Target, a rhodanese domain-containing protein from a viral metagenome: MGNIPIQRINFEDIQFAQKNESLIINTLPSTEQSLLIQGTISWEKETKAVEVAIQKKESIFVYGRHCNDETIYLKYEQIRKLGGKVYLYAGGLFEWLLLQDIYGSSFPTTSTFKTIDLLKYKPPTLLNTKYLTYSWQEDC

Starting minibinder: SLRAEFRAAGVTSYEELYEFLRRILKSAVALAAANPGDPEIERFSKRRTDEALRLYRQFPREYFQ

Computed backbone of the complex, before any changes:
């Protein structure tokens, strides 16, 4: 097992992967496959496609529902242990849908519906806390 | 700064976060459309997008300040 840091990428890297027809896989539940980032391989074909990409030493791009979807890290570790070159789009499908709402056709999905309720994909609220301490307001 | 604008907006939910980010990014898109090919405006738009997405990714852990 290597000590390589988790390789997180941005939406531009997904756009690059789309243009290069690189392997893009998702970790959403099997019942939620009707709306995906364009070019995502079907979940039925995922296992074989990953094996082929590892054999060919090709990059594999993984995303989940949103920025707090921890299932992408399990998939990352599984692929890394098989020797795969894997990158995580940590913003997930929710981020992509936000970008689609703003920028349009540069962020295509597998759905042709004009109206998408992107809030269905937002991170859930797990705790009811009144105060959170973080330095983000003064991280200048 | 975007963080100062974010605090002033009083965002307390992902729905309000989405509306805030949407307003900010659509304003940047409109500016870029009014100034096609201007590299300074393109860099500005890119910075706004990067900062907005950073706020999204941090928001679940920074809900209340």
């Amino acid at each position: 097992m290597g000590n390589i840091p988790i390789q997180r990428i941005n939406f531009e890297d997904i756009q690059f992967a789309q243009k290069n027809e690189s392997l893009i896989i998702n970790t959403l539940p099997s019942t939620e496959q009707s709306l995906l980032i364009q070019g995502t391989i079907s979940w039925e074909k995922e296992t074989k496609a990953v094996e082929v990409a590892i054999q060919k030493k090709e990059s594999i791009f993984v995303y989940g529902r949103h920025c707090n979807d921890e299932t992408i890290y399990l998939k990352y570790e599984q692929i890394r242990k098989l020797g795969g070159k894997v990158y995580l789009y940590a913003g997930g499908l929710f981020e992509w849908l936000l970008l689609q709402d703003i920028y349009g056709s540069s962020f295509p999905t597998t759905s042709t519906f004009k109206t998408i309720d992107l809030l269905k994909y937002k991170p859930p609220t797990l705790l009811n806390t009144k105060y959170l301490t973080y330095s983000w307001q003064e991280d200048c | 700064s975007l963080r100062a604008e974010f605090r002033a907006a009083g965002v307390t939910s992902y729905e309000e976060l989405y509306e805030f980010l949407r307003r900010i990014l659509k304003s940047a898109v409109a500016l870029a459309a009014a100034n096609p090919g201007d590299p300074e405006i393109e860099r500005f738009s890119k910075r706004r997008t990067d900062e907005a997405l950073r706020l999204y990714r941090q928001f679940p852990r920074e809900y209340f300040q």

The site centered on the target's helical residues F94, E95, L98, L99, D101, I102 and Y103, bordered by F11, L118 and loop residues including C67, G91 and P123. The binder faced it mainly with helices 2 and 3. All structures and effects on binding described here were computed, and none was measured. Each mutant was built on, and compared with, the best design so far, called the incumbent.

## Mutant 1: F44E

F44E was predicted to be tolerated. Neither side chain at this helix 3 position made steady contact with the target, which probably explains why trading a ring for a charge mattered little. The starting design remained the incumbent.

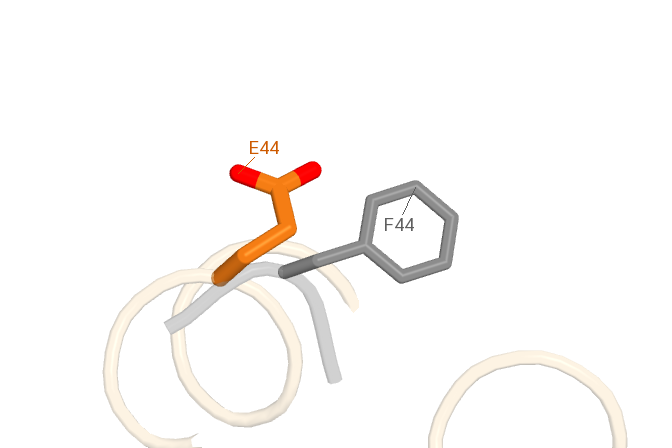
F44E, with no target residue near enough to draw; close-ups show the old side chain in gray, the new in orange and target residues in blue. Dashes in these pictures mark polar contacts in a single prediction; the text goes by what most predictions agree on, which may be fewer bonds.

## Mutant 2: V29P

V29P was expected to hurt. The helix 2 valine had rested against target Y103, whereas the mutant could not be placed reliably. Proline lacks a backbone amide hydrogen and may have distorted the helix.

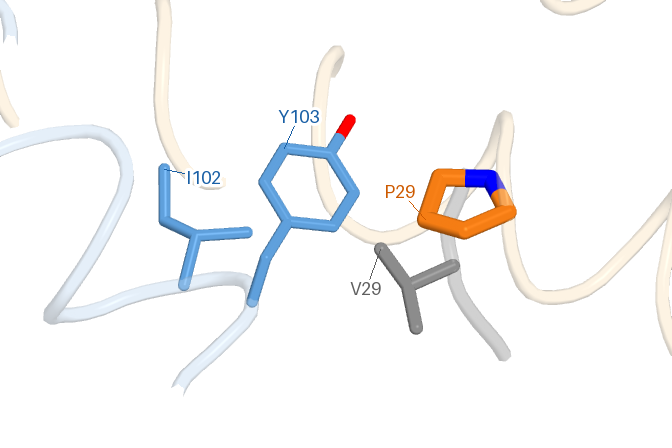
V29P beside target I102 and Y103.

## Mutant 3: E62Q

Predicted affinity was essentially unchanged by E62Q, which was not kept. This loop position went from no lasting contact to grazing target D139. Binder E15 meanwhile exchanged packing on target L119 for packing and a salt bridge with K122, without net benefit.

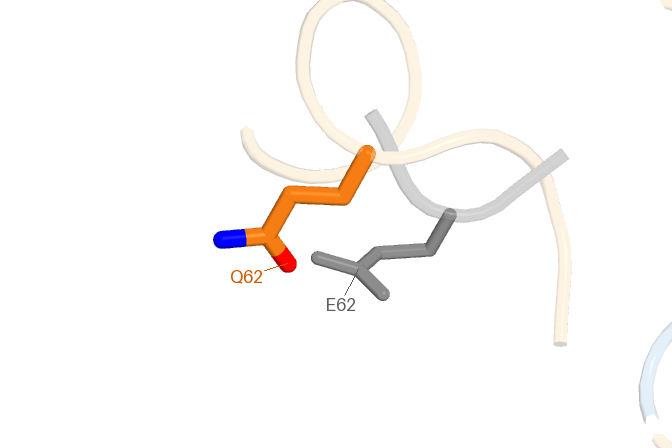
E62Q, with the old binder overlaid on the new pose and no target residue within range.

## Mutant 4: Q65K

Q65K left the score about level, and the incumbent stood. The binder shifted on the target, but its terminal residue had no consistent partner as either glutamine or lysine.

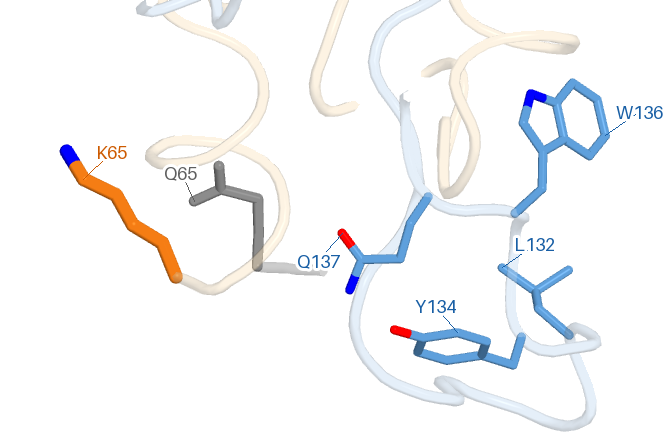
Q65K near target L132, Y134, W136 and Q137.

## Mutant 5: L25T

The L25T mutant was expected to be a weaker binder. Leucine in helix 2 had packed against target I102, and with threonine the binding arrangement became uncertain. A shorter, more polar side chain probably covered this hydrophobic surface poorly.

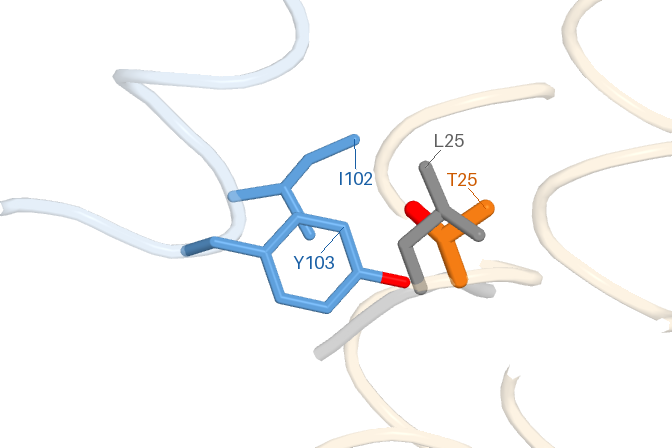
L25T beside target I102 and Y103.

## Mutant 6: Y56G

Y56G was predicted to be damaging. The helix 3 tyrosine had lain against target C67, G91, F94, E95 and P123 and hydrogen-bonded to the backbone of C67 and G91. Glycine offered no side chain for either role, and no dependable pose emerged.

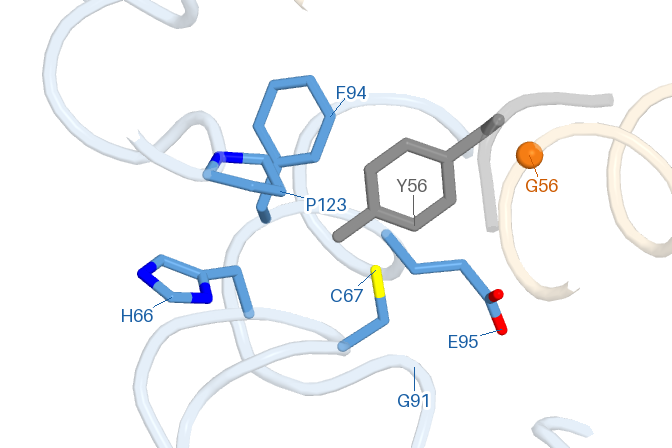
Y56G among target H66, C67, G91, F94, E95 and P123.

## Mutant 7: E19L

Predicted affinity increased with E19L, and this mutant became the incumbent. Neither residue at this helix 2 position touched the target steadily, so the contacts did not explain the gain.

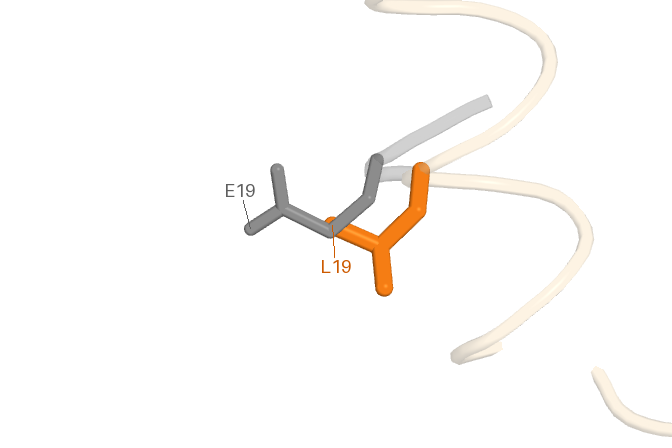
E19L, with no target residue close enough to appear.

## Mutant 8: R57S

R57S was inferior by the score. Arginine in helix 3 had formed a hydrogen bond with target N10 and a salt bridge with E95, while serine only brushed C67, apparently too short to reach either partner. The binder also moved, and its L21 and L25 lost their packing on target L98.

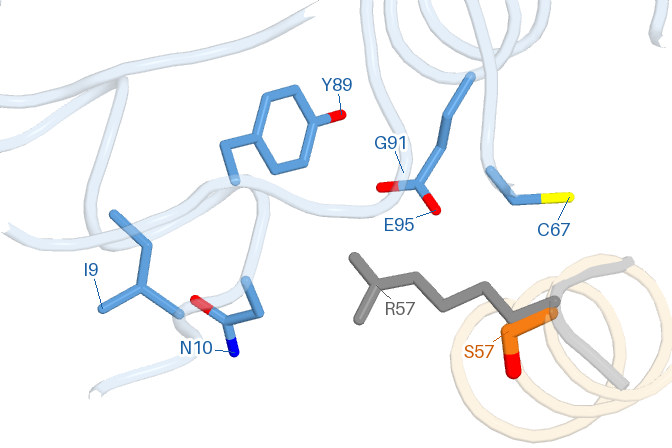
R57S near target N10, C67 and E95.

## Mutant 9: Y14Q

With Y14Q, predicted affinity decreased. The helix 2 tyrosine had packed on target K122 and P123 and hydrogen-bonded to N68. Glutamine merely skimmed K122 through T125, suggesting that a polar amide was a poor substitute for nonpolar bulk. Binder Y18 also lost its hydrogen bond to target D101.

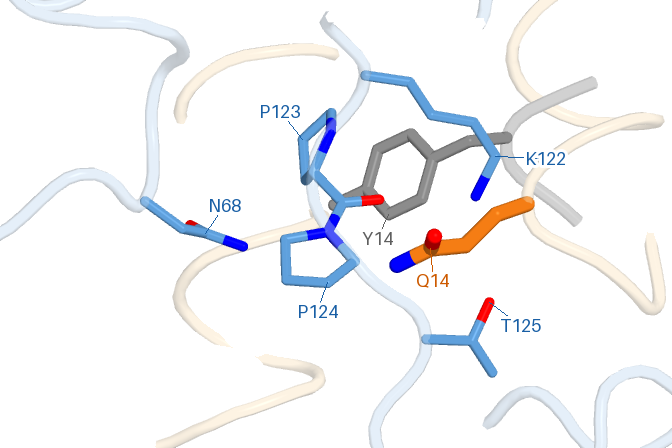
Y14Q beside target N68 and K122 through T125.

## Mutant 10: K46D

K46D was expected to weaken binding. The helix 3 lysine had formed a salt bridge with target E12. Aspartate found no stable partner, and the pose changed. Putting a negative charge near that glutamate plausibly replaced attraction with repulsion.

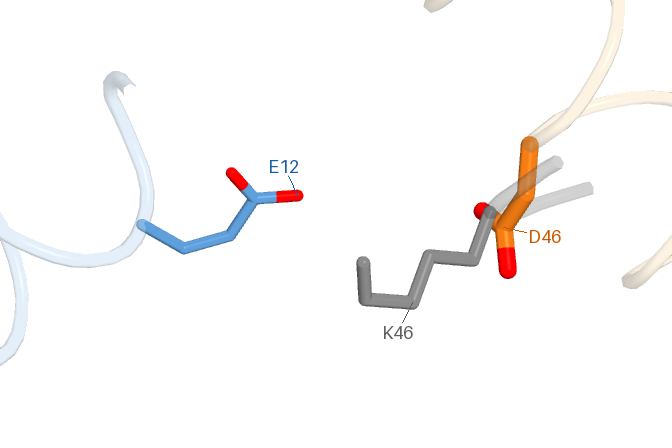
K46D opposite target E12.

## Mutant 11: R57H

R57H was predicted to be advantageous and joined E19L in the incumbent. Histidine gave up arginine's hydrogen bond to target N10 and salt bridge with E95, but packed on A90 and hydrogen-bonded to E95. Unlike serine, it still engaged E95, which may have been the important difference.

Binder K26 also gained a hydrogen bond to the backbone of target D101, T49 packed on target F11, and binder D50 no longer sat close to the like-charged target E12. Packing on target L98 by binder L21 and L25 was lost here too, so that loss alone was unlikely to explain the serine result.

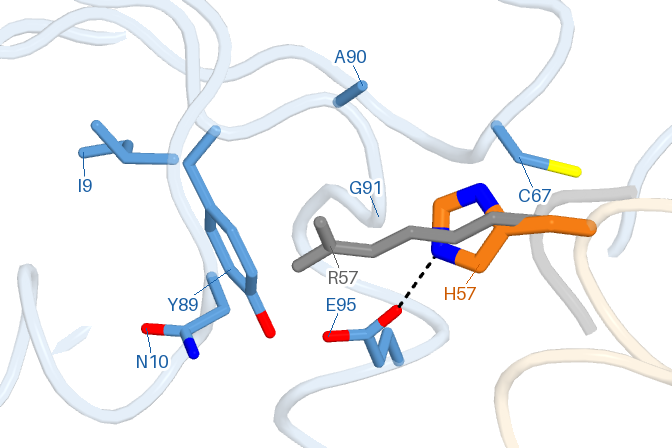
R57H near target N10, A90 and E95.

## Mutant 12: L21V

L21V was predicted to be severely damaging. The helix 2 leucine had made only glancing contact with target L98, yet the mutant had no well-defined pose. So small a contact did not account for the effect; the shorter, branched valine may have disturbed the binder's own helical packing.

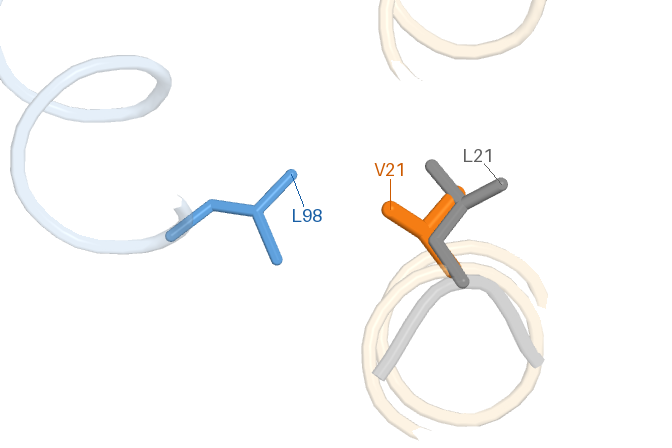
L21V near target L98, with the mutant overlaid on the earlier pose.

## Mutant 13: E62Q

On the updated incumbent, E62Q was predicted to be neutral and was not retained. Glutamate had no steady partner, glutamine lightly touched target Y131, and binder Y63 gained packing on the same residue. These peripheral contacts seemed to add little.

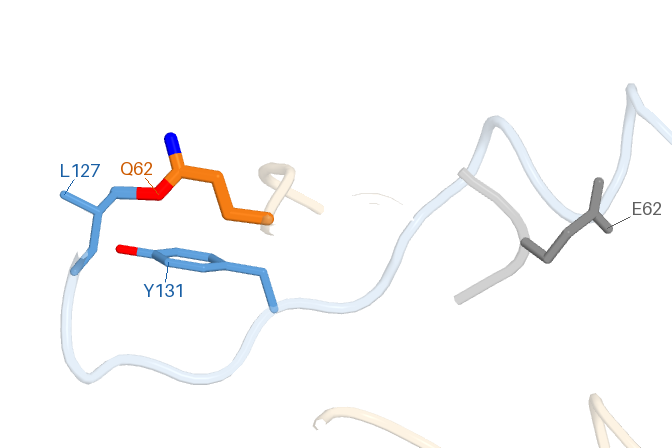
E62Q near target L127 and Y131, with the old binder overlaid on the new pose.

## Mutant 14: T49S

Predicted affinity fell sharply with T49S. The helix 3 threonine had packed against target F11 and Y103 and hydrogen-bonded to Y103. Serine kept the hydrogen bond but lost the packing, pointing to a role for threonine's methyl group. The binder shifted, and renewed contact of its L21 and L25 with target L98 did not compensate.

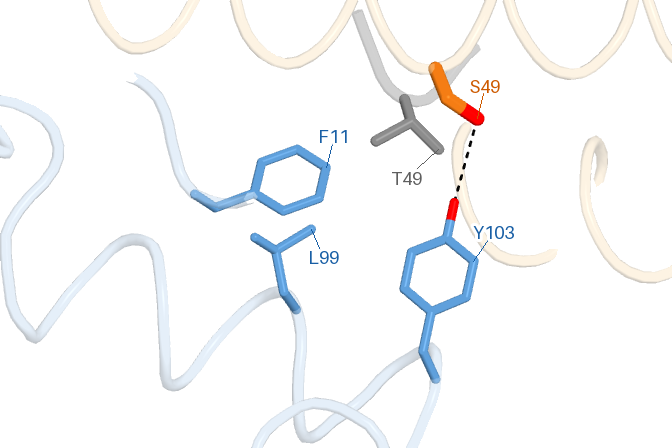
T49S beside target F11, L99 and Y103.

## Mutant 15: Y14L

Y14L was superior by the score and was carried forward with E19L and R57H. Tyrosine had contacted target N68, K122 and P123, whereas leucine settled against H66, F94 and Y121 as the binder repositioned. Binder L17 and Y18 gained packing on target F94, and E15 moved from target L119 to L118, although T49 lost contact with target F11. Together with the glutamine result, this suggested that hydrophobic fit mattered more at position 14 than hydrogen bonding.

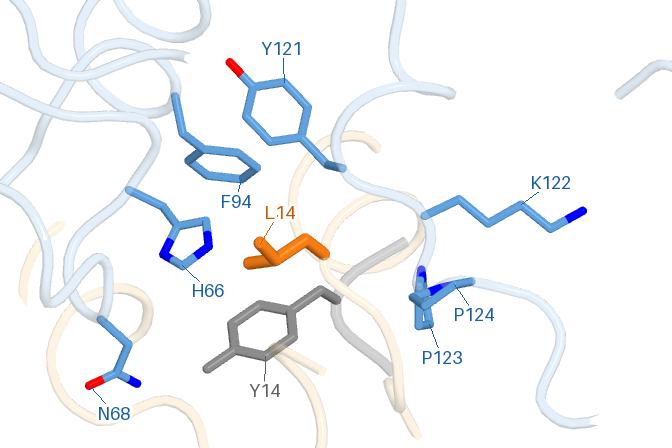
Y14L among target H66, N68, F94, Y121, K122 and P123.

## Mutant 16: Y56M

The Y56M mutant was expected to be a much weaker binder. Tyrosine had packed on target H66, C67, G91, F94 and E95 while bonding to the backbone of C67 and G91. Methionine, hydrophobic but lacking both ring and hydroxyl, yielded no convincing pose, implying that nonpolar bulk was insufficient.

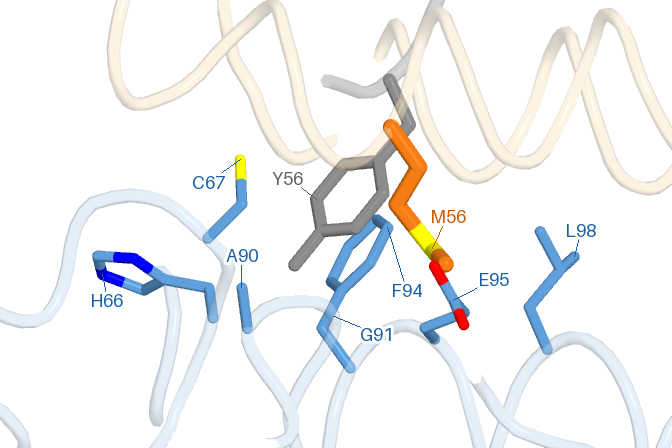
Y56M among target H66, C67, G91, F94 and E95, with the mutant overlaid on the earlier pose.

## Mutant 17: Y56H

Y56H was expected to hurt substantially. Histidine retained packing on target C67 and F94 but lost the other contacts, including the backbone hydrogen bonds. The binder was displaced, with L14 leaving target Y121 and E15 leaving target L118. All three replacements were consistent with a need for tyrosine's long ring and terminal hydroxyl.

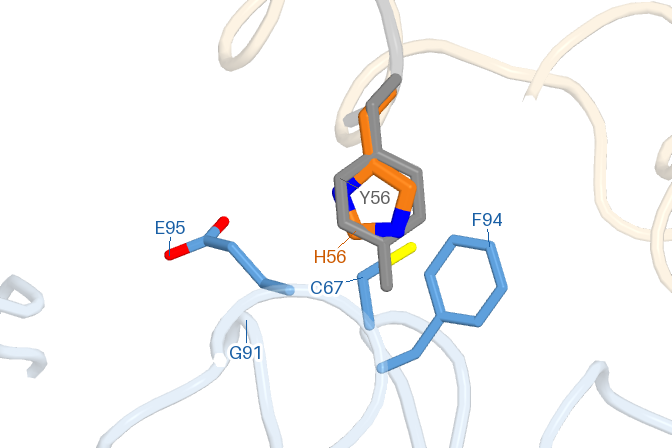
Y56H near target C67, G91, F94 and E95, with the old binder overlaid on the new pose.

## Mutant 18: R22I

R22I was far inferior by the score. The helix 2 arginine had packed against target D101 and formed a salt bridge with it. Isoleucine could not pair with that carboxylate, a likely reason the mutant's placement was unreliable.

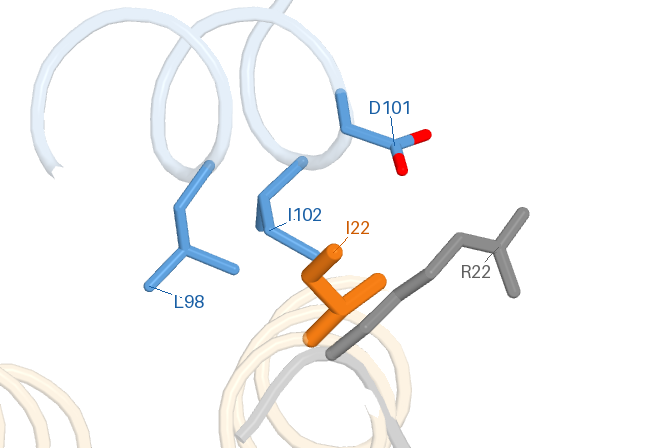
R22I near target L98, D101 and I102, with the mutant overlaid on the earlier pose.

## Final design and target preferences

The best design was mutant 15, carrying Y14L+E19L+R57H: SLRAEFRAAGVTSLEELYLFLRRILKSAVALAAANPGDPEIERFSKRRTDEALRLYHQFPREYFQ

It was far superior to the start by the score, and its interface was modelled with confidence. In this pose, binder L19 packed on target L118.

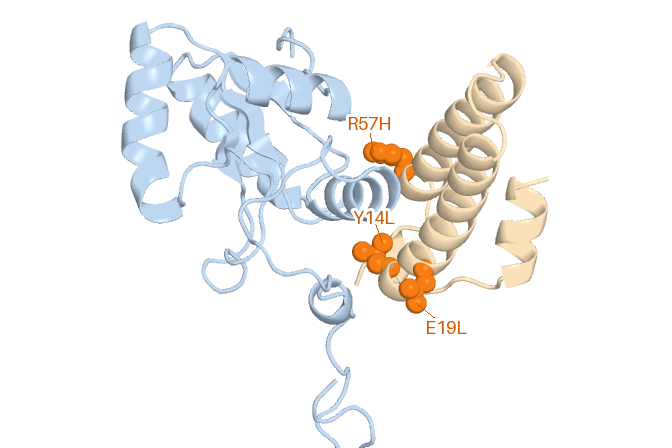
The final complex, with the target in pale blue, the binder in pale orange and side chains differing from the start as orange spheres.

On helix 2, the predictions favored leucine at 14 against target H66, F94 and Y121, leucines at 21 and 25 over target L98 and I102, and arginine at 22 opposite target D101. Leucine was preferred to glutamate at 19. Binder Y18 made extensive contacts from target F94 to L118 but was never swapped.

On helix 3, they favored tyrosine at 56 to bond with the backbone of target C67 and G91, threonine at 49 against target Y103, and histidine at 57 to engage target A90 and E95. Positions 44, 62 and 65 tolerated the swaps tried.

The predictions argued against proline at 29, glutamine at 14, a negative charge at 46, loss of the positive charge at 22, and smaller side chains at 21, 25 or 56. Serine fared poorly at both 49 and 57, and even seemingly conservative swaps carried large predicted costs.